# Antibody substitutions against a thioredoxin domain-containing protein

The target is a thioredoxin domain-containing protein from Dictyosteliales: MGLVKKIIVTSPTEFSSAIKEATSLSKVVFVSFISSLDKATCSLWCRDCQISEPVVNEAVEKSNKDIYLVECQIEREGYKGNPDHPYRTDPNIKLTAIPTLFVWTKEQNRLVEEDCADLEKVNKLIDGAF

The starting antibody Fv, numbered sequentially along each chain, is: VH: QVQLQESGPGLVAPSQSLSITCTVSGFSLTDYKVNWVRQPPGKGLEWLGMIKPDGSTSYNSALKSRLSISKDNSKSQVFLKMNSLHTDDTARYYCARSIDNINDYWGQGTTLTVSS VL: DIVLTQSPASLSASVGETVTITCRASGNAYPDLAWYQQKQGKSPQLLVYSADLLADGVPSRFSGSGSGTQYSLKINSLQPEDFGSYYCQHLLSSPQTFGGGTKLEIK

Modelled complex:
């Protein structure tokens, strides 16, 4: 009940192993794409991610479901403005914006940008995964 | 290779409606947002609205009641529709590709003149 | 909605000089602030995005800086082709707003 495990991915090269670990633990795995911390400001470099993070955290922590989460943190340099970023070109991800939240293997039913800051939509995504 | 091109009627009477088409090539509308921006003669740039890969839209609040943005992914076209035109809507209209809310490629623009 | 105030509205400078154009936001705009150059009769062209990242093909004499409510575009060693108008833009998913523009004239 609530957040059982969060696997943090700091590089796209770690994604496959993180997903393999999470799926070995649960049939239902959530995947989140958010910005990393900007060291200069000590805050997430993406403003939409700053807004959505507390909402997603609340939904995950207060859920009556067992939540397994792979959280992919994205550095601003190498991502911003780069259509060739591995998360954008990966056919199982096809990232278009951050924040993005979806259920692994159900990637087409995703929350993107301001939708990730809507508690009702996040709760619906969580509940619909089970 | 990335190209955007606007086409529109050029001249329209006041109170009429218009549609401007943005035809894109070199990228997919399922991967990128498209913004609409206008520039009245001798004035600055004004954002009108955008359409996202999933088809959702947002608009400049001052113009929202008169604007509609839509697209046809298979034809690589984005449409700007505007109702109840006034002479103040005379401007050059641009579409621009957006990645991460950055307008990295712009069309050459099409001029709309609203006059009797 | 974030309002952007550019200054100066117009600027005259000689080739070889360094100029700075500023953009003040009515609220925190970091990092979603971009700069565009528009030469007369042409479409805007992206110069800087995410406050301080240079677009592809933009000469290194251009640089952006700033955070919070204060942003600057600096042009080192001004060249004749830098003549034109410059706009800042706040790039949130909605709404997006432009500054009023700065016209740079080469003397």
């Amino acid at each position: 009940m609530g957040l059982v495990k969060k696997i943090i991915v700091t590089s796209p090269t770690e994604f496959s192993s993180a997903i393999k670990e999470a799926t070995s633990l649960s049939k239902v795995v959530f995947v989140s794409f958010i910005s990393s911390l900007d060291k200069a400001t000590c805050s997430l470099w993406c403003r939409d991610c700053q807004i959505s993070e507390p909402v997603v955290n609340e939904a995950v922590e207060k859920s009556n479901k067992d939540i397994y989460l792979v959280e992919c943190q994205i550095e601003r340099e190498g991502y911003k403005g780069n259509p060739d970023h591995p998360y954008r070109t990966d056919p199982n991800i096809k990232l278009t914006a951050i924040p993005t939240l979806f259920v692994w293997t159900k990637e087409q039913n995703r929350l993107v940008e301001e939708d990730c800051a809507d508690l009702e939509k996040v709760n619906k995504l969580i509940d619909g995964a089970f | 290779q990335v190209q955007l091109q606007e086409s529109g009627p050029g001249l329209v009477a006041p109170s009429q409606s218009l549609s401007i088409t943005c035809t894109v090539s070199g990228f997919s509308l399922t991967d990128y947002k498209v913004n609409w921006v206008r520039q009245p003669p001798g004035k600055g740039l004004e954002w009108l609205g955008m359409i996202k890969p999933d088809g959702s839209t947002s608009y400049n609040s001052a113009l929202k009641s008169r604007l509609s943005i839509s697209k046809d992914n298979s034809k690589s076209q984005v449409f700007l529709k505007m109702n109840s035109l006034h002479t103040d809507d005379t401007a050059r209209y641009y579409c621009a590709r957006s990645i991460d809310n950055i307008n990295d490629y712009w069309g050459q623009g099409t001029t709309l003149t609203v006059s009797s | 909605d974030i309002v952007l105030t550019q200054s100066p509205a117009s600027l005259s400078a000689s080739v070889g000089e360094t100029v700075t154009i500023t953009c003040r936001a009515s609220g925190n705009a970091y990092p979603d602030l971009a700069w565009y150059q528009q030469k007369q009769g042409k479409s805007p062209q992206l110069l800087v995005y995410s406050a301080d990242l240079l677009a592809d093909g933009v000469p290194s004499r251009f640089s952006g800086s700033g955070s919070g409510t204060q942003y600057s575009l600096k042009i080192n060693s001004l060249q004749p082709e830098d003549f034109g108008s410059y706009y800042c833009q706040h790039l949130l998913s909605s709404p997006q707003t432009f500054g009023g523009g700065t016209k740079l004239e080469i003397k």

All structures and binding outcomes described here come from computation, and none from measurement.

## 1. VH T30V

What does VH T30V, in CDR-H1, do to predicted binding?

It leaves it essentially unchanged. Valine replaces threonine's hydroxyl with a methyl group, but neither version of the antibody can be placed reliably on the target, so there are no contacts to compare. The starting sequence remains the working design.

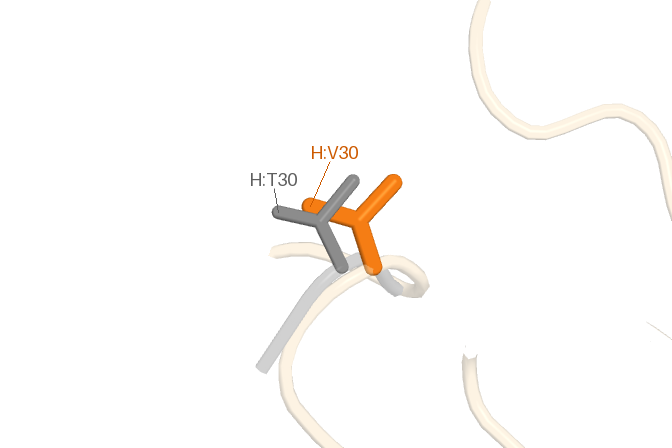
VH T30V, with no target residue near enough to draw; close-ups show old side chains in gray, new ones in orange and target residues in blue. These views use one predicted model apiece and draw its polar contacts as dashes; the text goes by what most predictions agree on, which may be fewer bonds.

## 2. VH D31T and Y32F

How does a mutant carrying both VH D31T and Y32F in CDR-H1 compare?

It ranks better and becomes the working design. Where the binding position was uncertain before, VH T31 now grazes target T96 and VH F32 rests against target P83. Shedding a charge and a ring hydroxyl may help the loop settle on this uncharged surface, although neither substitution can be credited alone.

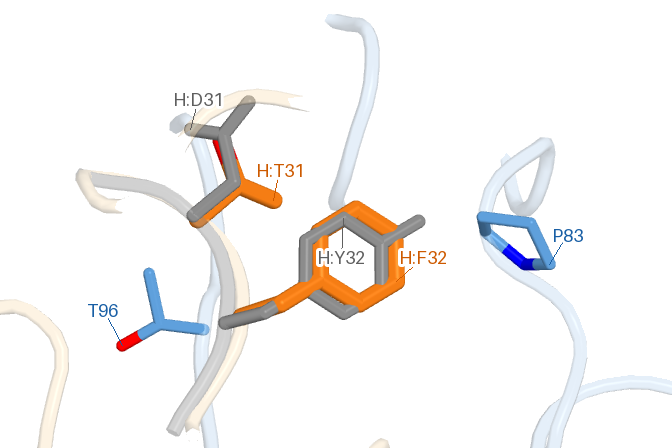
VH D31T and Y32F with target P83 and T96.

## 3. VL A29I

Does VL A29I, a larger hydrophobic residue in CDR-L1, alter the prediction?

Predicted binding is improved, and the substitution is kept. The alanine has no consistent contact, and the isoleucine only brushes target R47. Elsewhere, VH D100 loses a backbone hydrogen bond to target K80, VL Y30 loses a hydrogen bond to target D38, and VL P31 leaves target W45. VH D54 also approaches the similarly charged target D115. These contacts do not explain the gain.

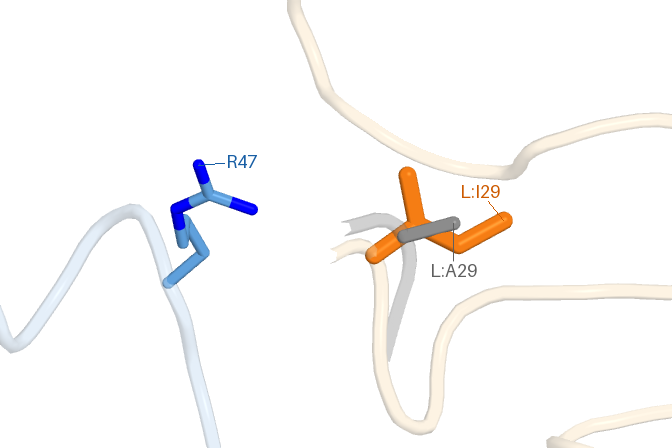
VL A29I beside target R47.

## 4. VH D100F

What follows from placing an aromatic ring in CDR-H3 with VH D100F?

The mutant ranks far worse and is dropped. VH D100 lies against target K80, hydrogen-bonds to the backbone of target G81 and forms a salt bridge with target R88. With phenylalanine, the antibody no longer has a dependable modelled position. A bulky nonpolar ring cannot supply those polar interactions, which suggests that the aspartate anchors the interface.

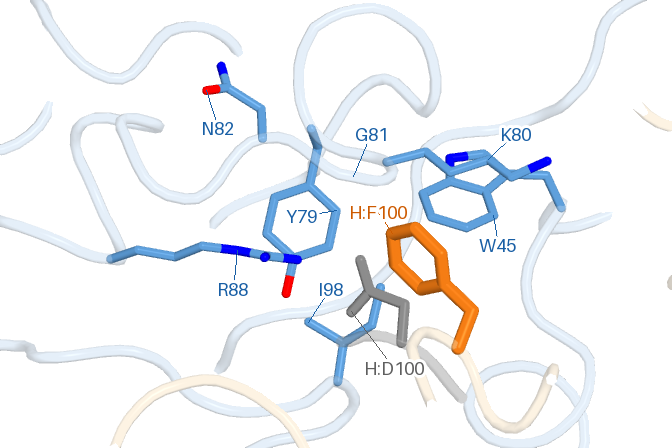
VH D100F among target residues including Y79, K80, G81 and R88.

## 5. VH I99L

How does VH I99L, an exchange of isomers in CDR-H3, fare?

Predicted binding is reduced, so isoleucine stays. Both side chains nestle against target G81, N82, P83 and R88. The mutant even adds packing of VL Y30 on target T41 and VL Y49 on target K80, and separates VH D54 from target D115. The contacts therefore give no clear reason, though isoleucine's branching close to the backbone may fit this spot more closely.

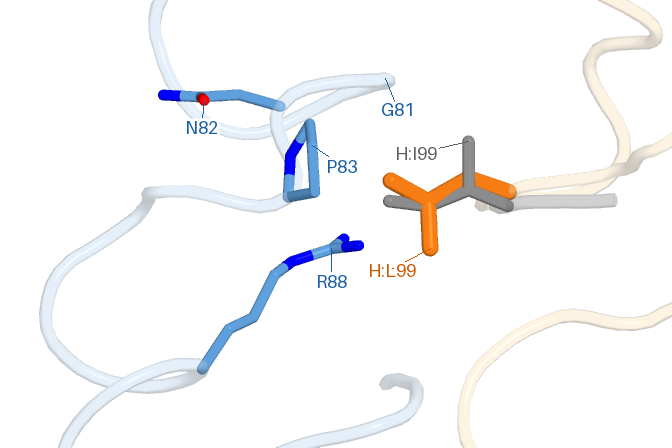
VH I99L with target G81, N82, P83 and R88.

## 6. VH S56K

What is the effect of adding a positive charge to CDR-H2 through VH S56K?

This mutant ranks better and takes over as the working design. The serine has no lasting contact, whereas the long lysine reaches target D115 and forms a salt bridge. That attraction appears to outweigh the nearby positive charge of target K121. VL Y49 also comes to rest against target K80.

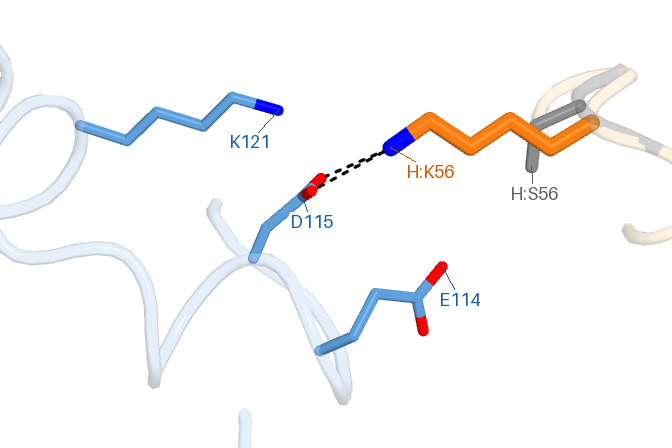
VH S56K near target E114, D115 and K121.

## 7. VH D100E

VH D100E lengthens an acidic CDR-H3 side chain by one carbon. What happens?

Predicted binding is sharply reduced, and the aspartate is retained. Glutamate preserves the salt bridge with target R88 and the packing on target K80. However, it gives up the hydrogen bond to the target G81 backbone, instead touching and hydrogen-bonding to target Y79. Taken with VH D100F, this suggests that the site needs aspartate's short reach as well as its charge.

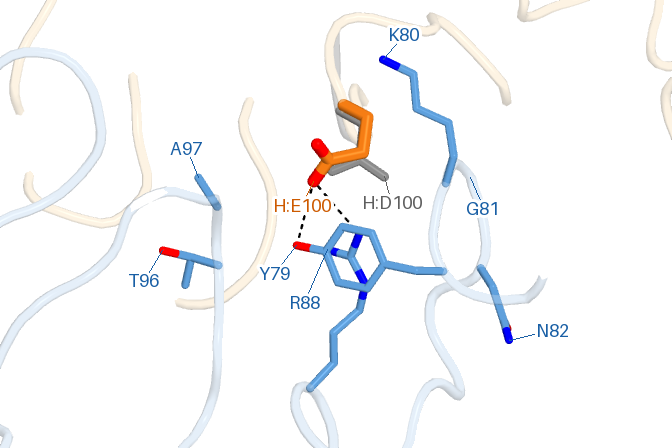
VH D100E with target residues including Y79, K80, G81 and R88.

## 8. VH K56D

Where does the CDR-H2 charge reversal VH K56D leave the design?

It ranks worse, so lysine remains. The salt bridge with target D115 disappears, and the new aspartate sits near the negative charge of target E114. VL Y49 also leaves target K80, and VL D52 loses a salt bridge with target R76. The results for serine, lysine and aspartate all fit a preference for positive charge facing this acidic stretch.

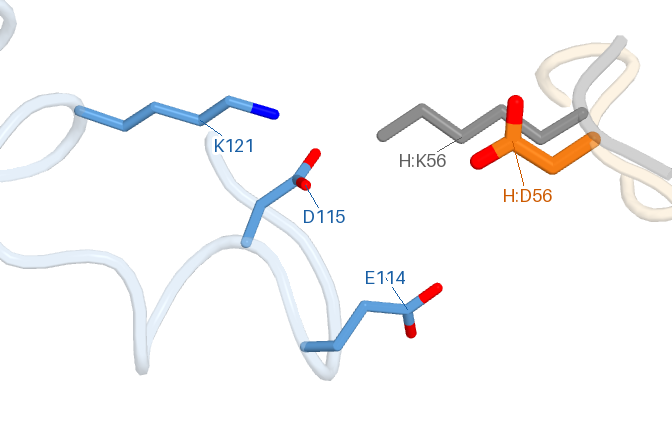
VH K56D near target E114, D115 and K121.

## 9. VL L92R

How does the prediction respond to VL L92R in CDR-L3?

Predicted binding is reduced, and the substitution is discarded. The leucine leans on target R47, whose long side chain offers some nonpolar surface. The new arginine packs there too, but brings its own positive charge close to the target's. Repulsion is the likely cost.

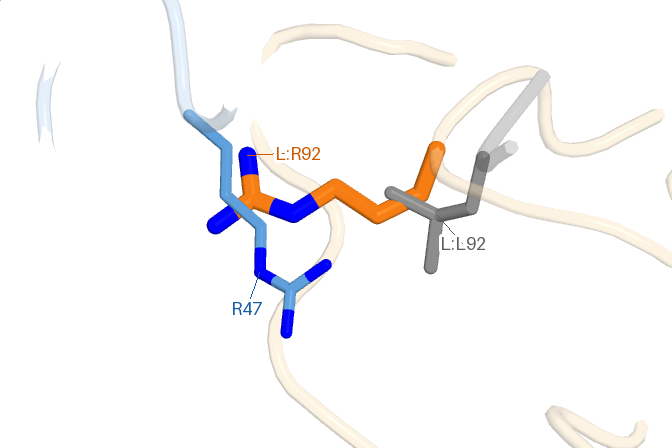
VL L92R beside target R47.

## 10. VL S50Y

What comes of enlarging a CDR-L2 residue with VL S50Y?

The mutant ranks worse and is set aside. VL S50 hydrogen-bonds through its backbone to target R76. Tyrosine replaces that bond with packing against target R76 and K80, and the salt bridge from VL D52 to target R76 is lost as well. The ring may crowd a basic patch that is better served by small polar partners.

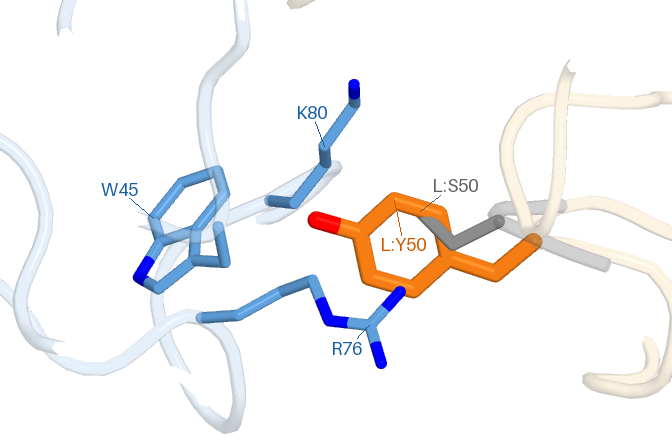
VL S50Y with target W45, R76 and K80.

## 11. VH K56G and I102L

How do VH K56G in CDR-H2 and VH I102L in CDR-H3 perform together?

They rank far worse, and neither is kept. Glycine has no side chain to bridge to target D115, and VH K52 loses its salt bridge with target E113. Meanwhile, VH I102 packs against target K80, but the leucine makes only glancing contact with target G81. Earlier mutants suggest that losing the lysine contributes, but the share due to each substitution is unknown.

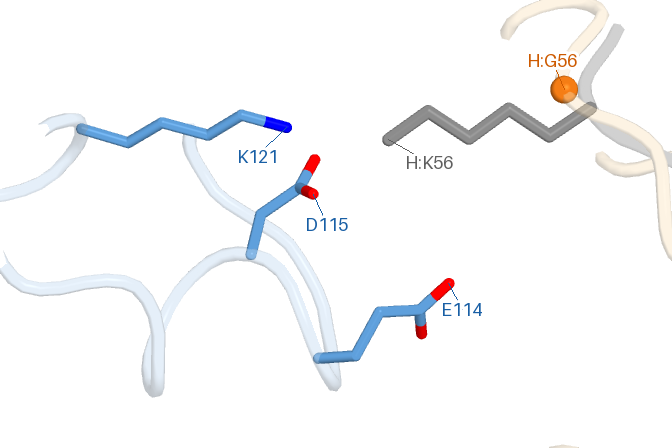
VH K56G near target E114, D115 and K121.

## 12. VH T31L

What changes when CDR-H1 receives VH T31L?

Predicted binding is improved, and this mutant becomes the working design. Threonine only skims target T96, while leucine packs against target K94, plausibly along the hydrocarbon part of that lysine. The gain comes despite loss of the salt bridge between VL D52 and target R76, so that bridge appears dispensable.

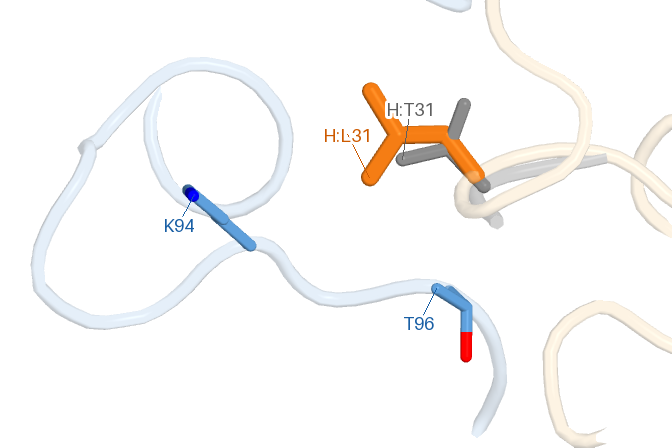
VH T31L with target K94 and T96.

## 13. VL L91E

How does VL L91E, which puts an acid in CDR-L3, compare with the working design?

It ranks better and is carried forward. The leucine makes no regular contact with the target. Glutamate both lies against target K80 and forms a salt bridge with it, so the gain probably comes from giving that lysine an oppositely charged partner.

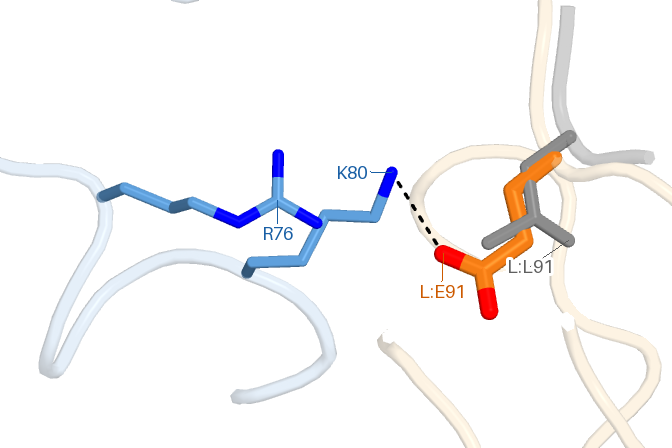
VL L91E near target R76 and K80.

## 14. VH I99E

What does an acid do in CDR-H3, as VH I99E?

Predicted binding is greatly reduced, and isoleucine is kept. Glutamate forms a salt bridge with target R88 and still touches target G81, but the packing on target N82, P83 and R88 is gone. VH L31 also loses target K94. As with VH I99L, the result suggests that isoleucine's particular fit matters, and a salt bridge does not make up for it.

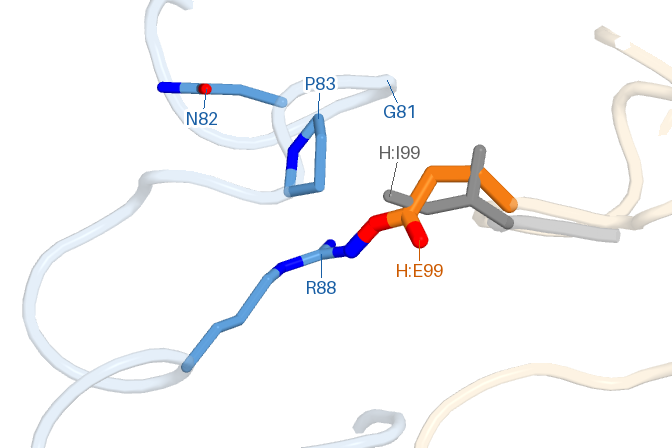
VH I99E with target G81, N82, P83 and R88.

## 15. VH F32L and K52R

What is the combined result of VH F32L in CDR-H1 and VH K52R in CDR-H2?

Predicted binding is about unchanged, so the working design stands. Leucine loses the contact that phenylalanine makes with target P83, while arginine maintains lysine's salt bridges with target E113 and E114. Both substitutions may be tolerated, or their effects may offset each other.

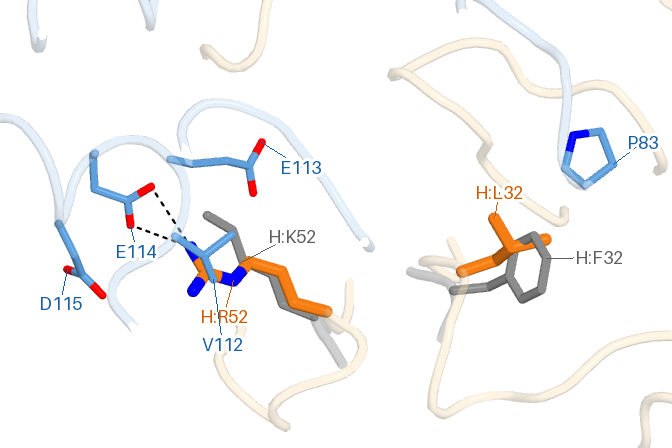
VH F32L and K52R with target residues including P83, E113 and E114.

## The resulting design

The best design overall is mutant 13, which carries VH D31L, Y32F and S56K with VL A29I and L91E. It ranks far better than the starting antibody, and its interface is predicted with confidence.

Its sequence is: VH: QVQLQESGPGLVAPSQSLSITCTVSGFSLTLFKVNWVRQPPGKGLEWLGMIKPDGKTSYNSALKSRLSISKDNSKSQVFLKMNSLHTDDTARYYCARSIDNINDYWGQGTTLTVSS VL: DIVLTQSPASLSASVGETVTITCRASGNIYPDLAWYQQKQGKSPQLLVYSADLLADGVPSRFSGSGSGTQYSLKINSLQPEDFGSYYCQHELSSPQTFGGGTKLEIK

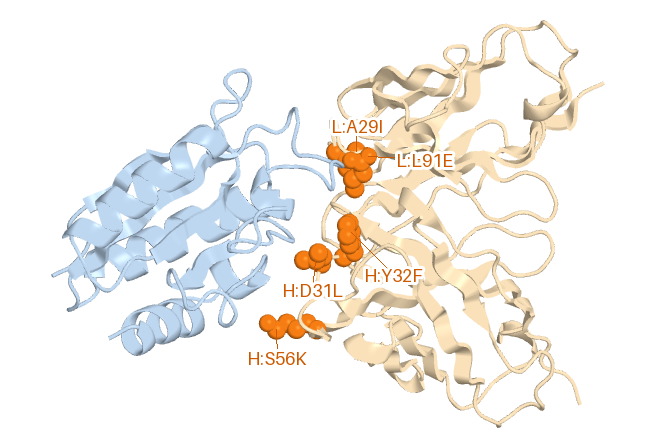
The whole final complex, with the target in pale blue, the antibody in pale orange and side chains that differ from the start as orange spheres.

## What this target wants from a binder

The predictions favor a close fit between CDR-H3 and the target's K80 to P83 loop and neighboring R88. This calls for isoleucine at VH 99 and aspartate at VH 100, where even near relatives rank worse. VH I102 adds packing on target K80.

Around this center, they favor complementary charges. VH K33, K52 and K56 face the target's acidic E113 to D115 stretch, while VL D32 and E91 meet the basic patch of target R76 and K80, with the small VL S50 hydrogen-bonding alongside. Nonpolar side chains suit VH 31, against target K94, and VL 92, near target R47. Isoleucine is preferred to alanine at VL 29 for reasons that remain unclear.

The predictions argue against an acid at VH 56 or VH 99, a positive charge at VL 92, and a bulky ring at VH 100 or VL 50.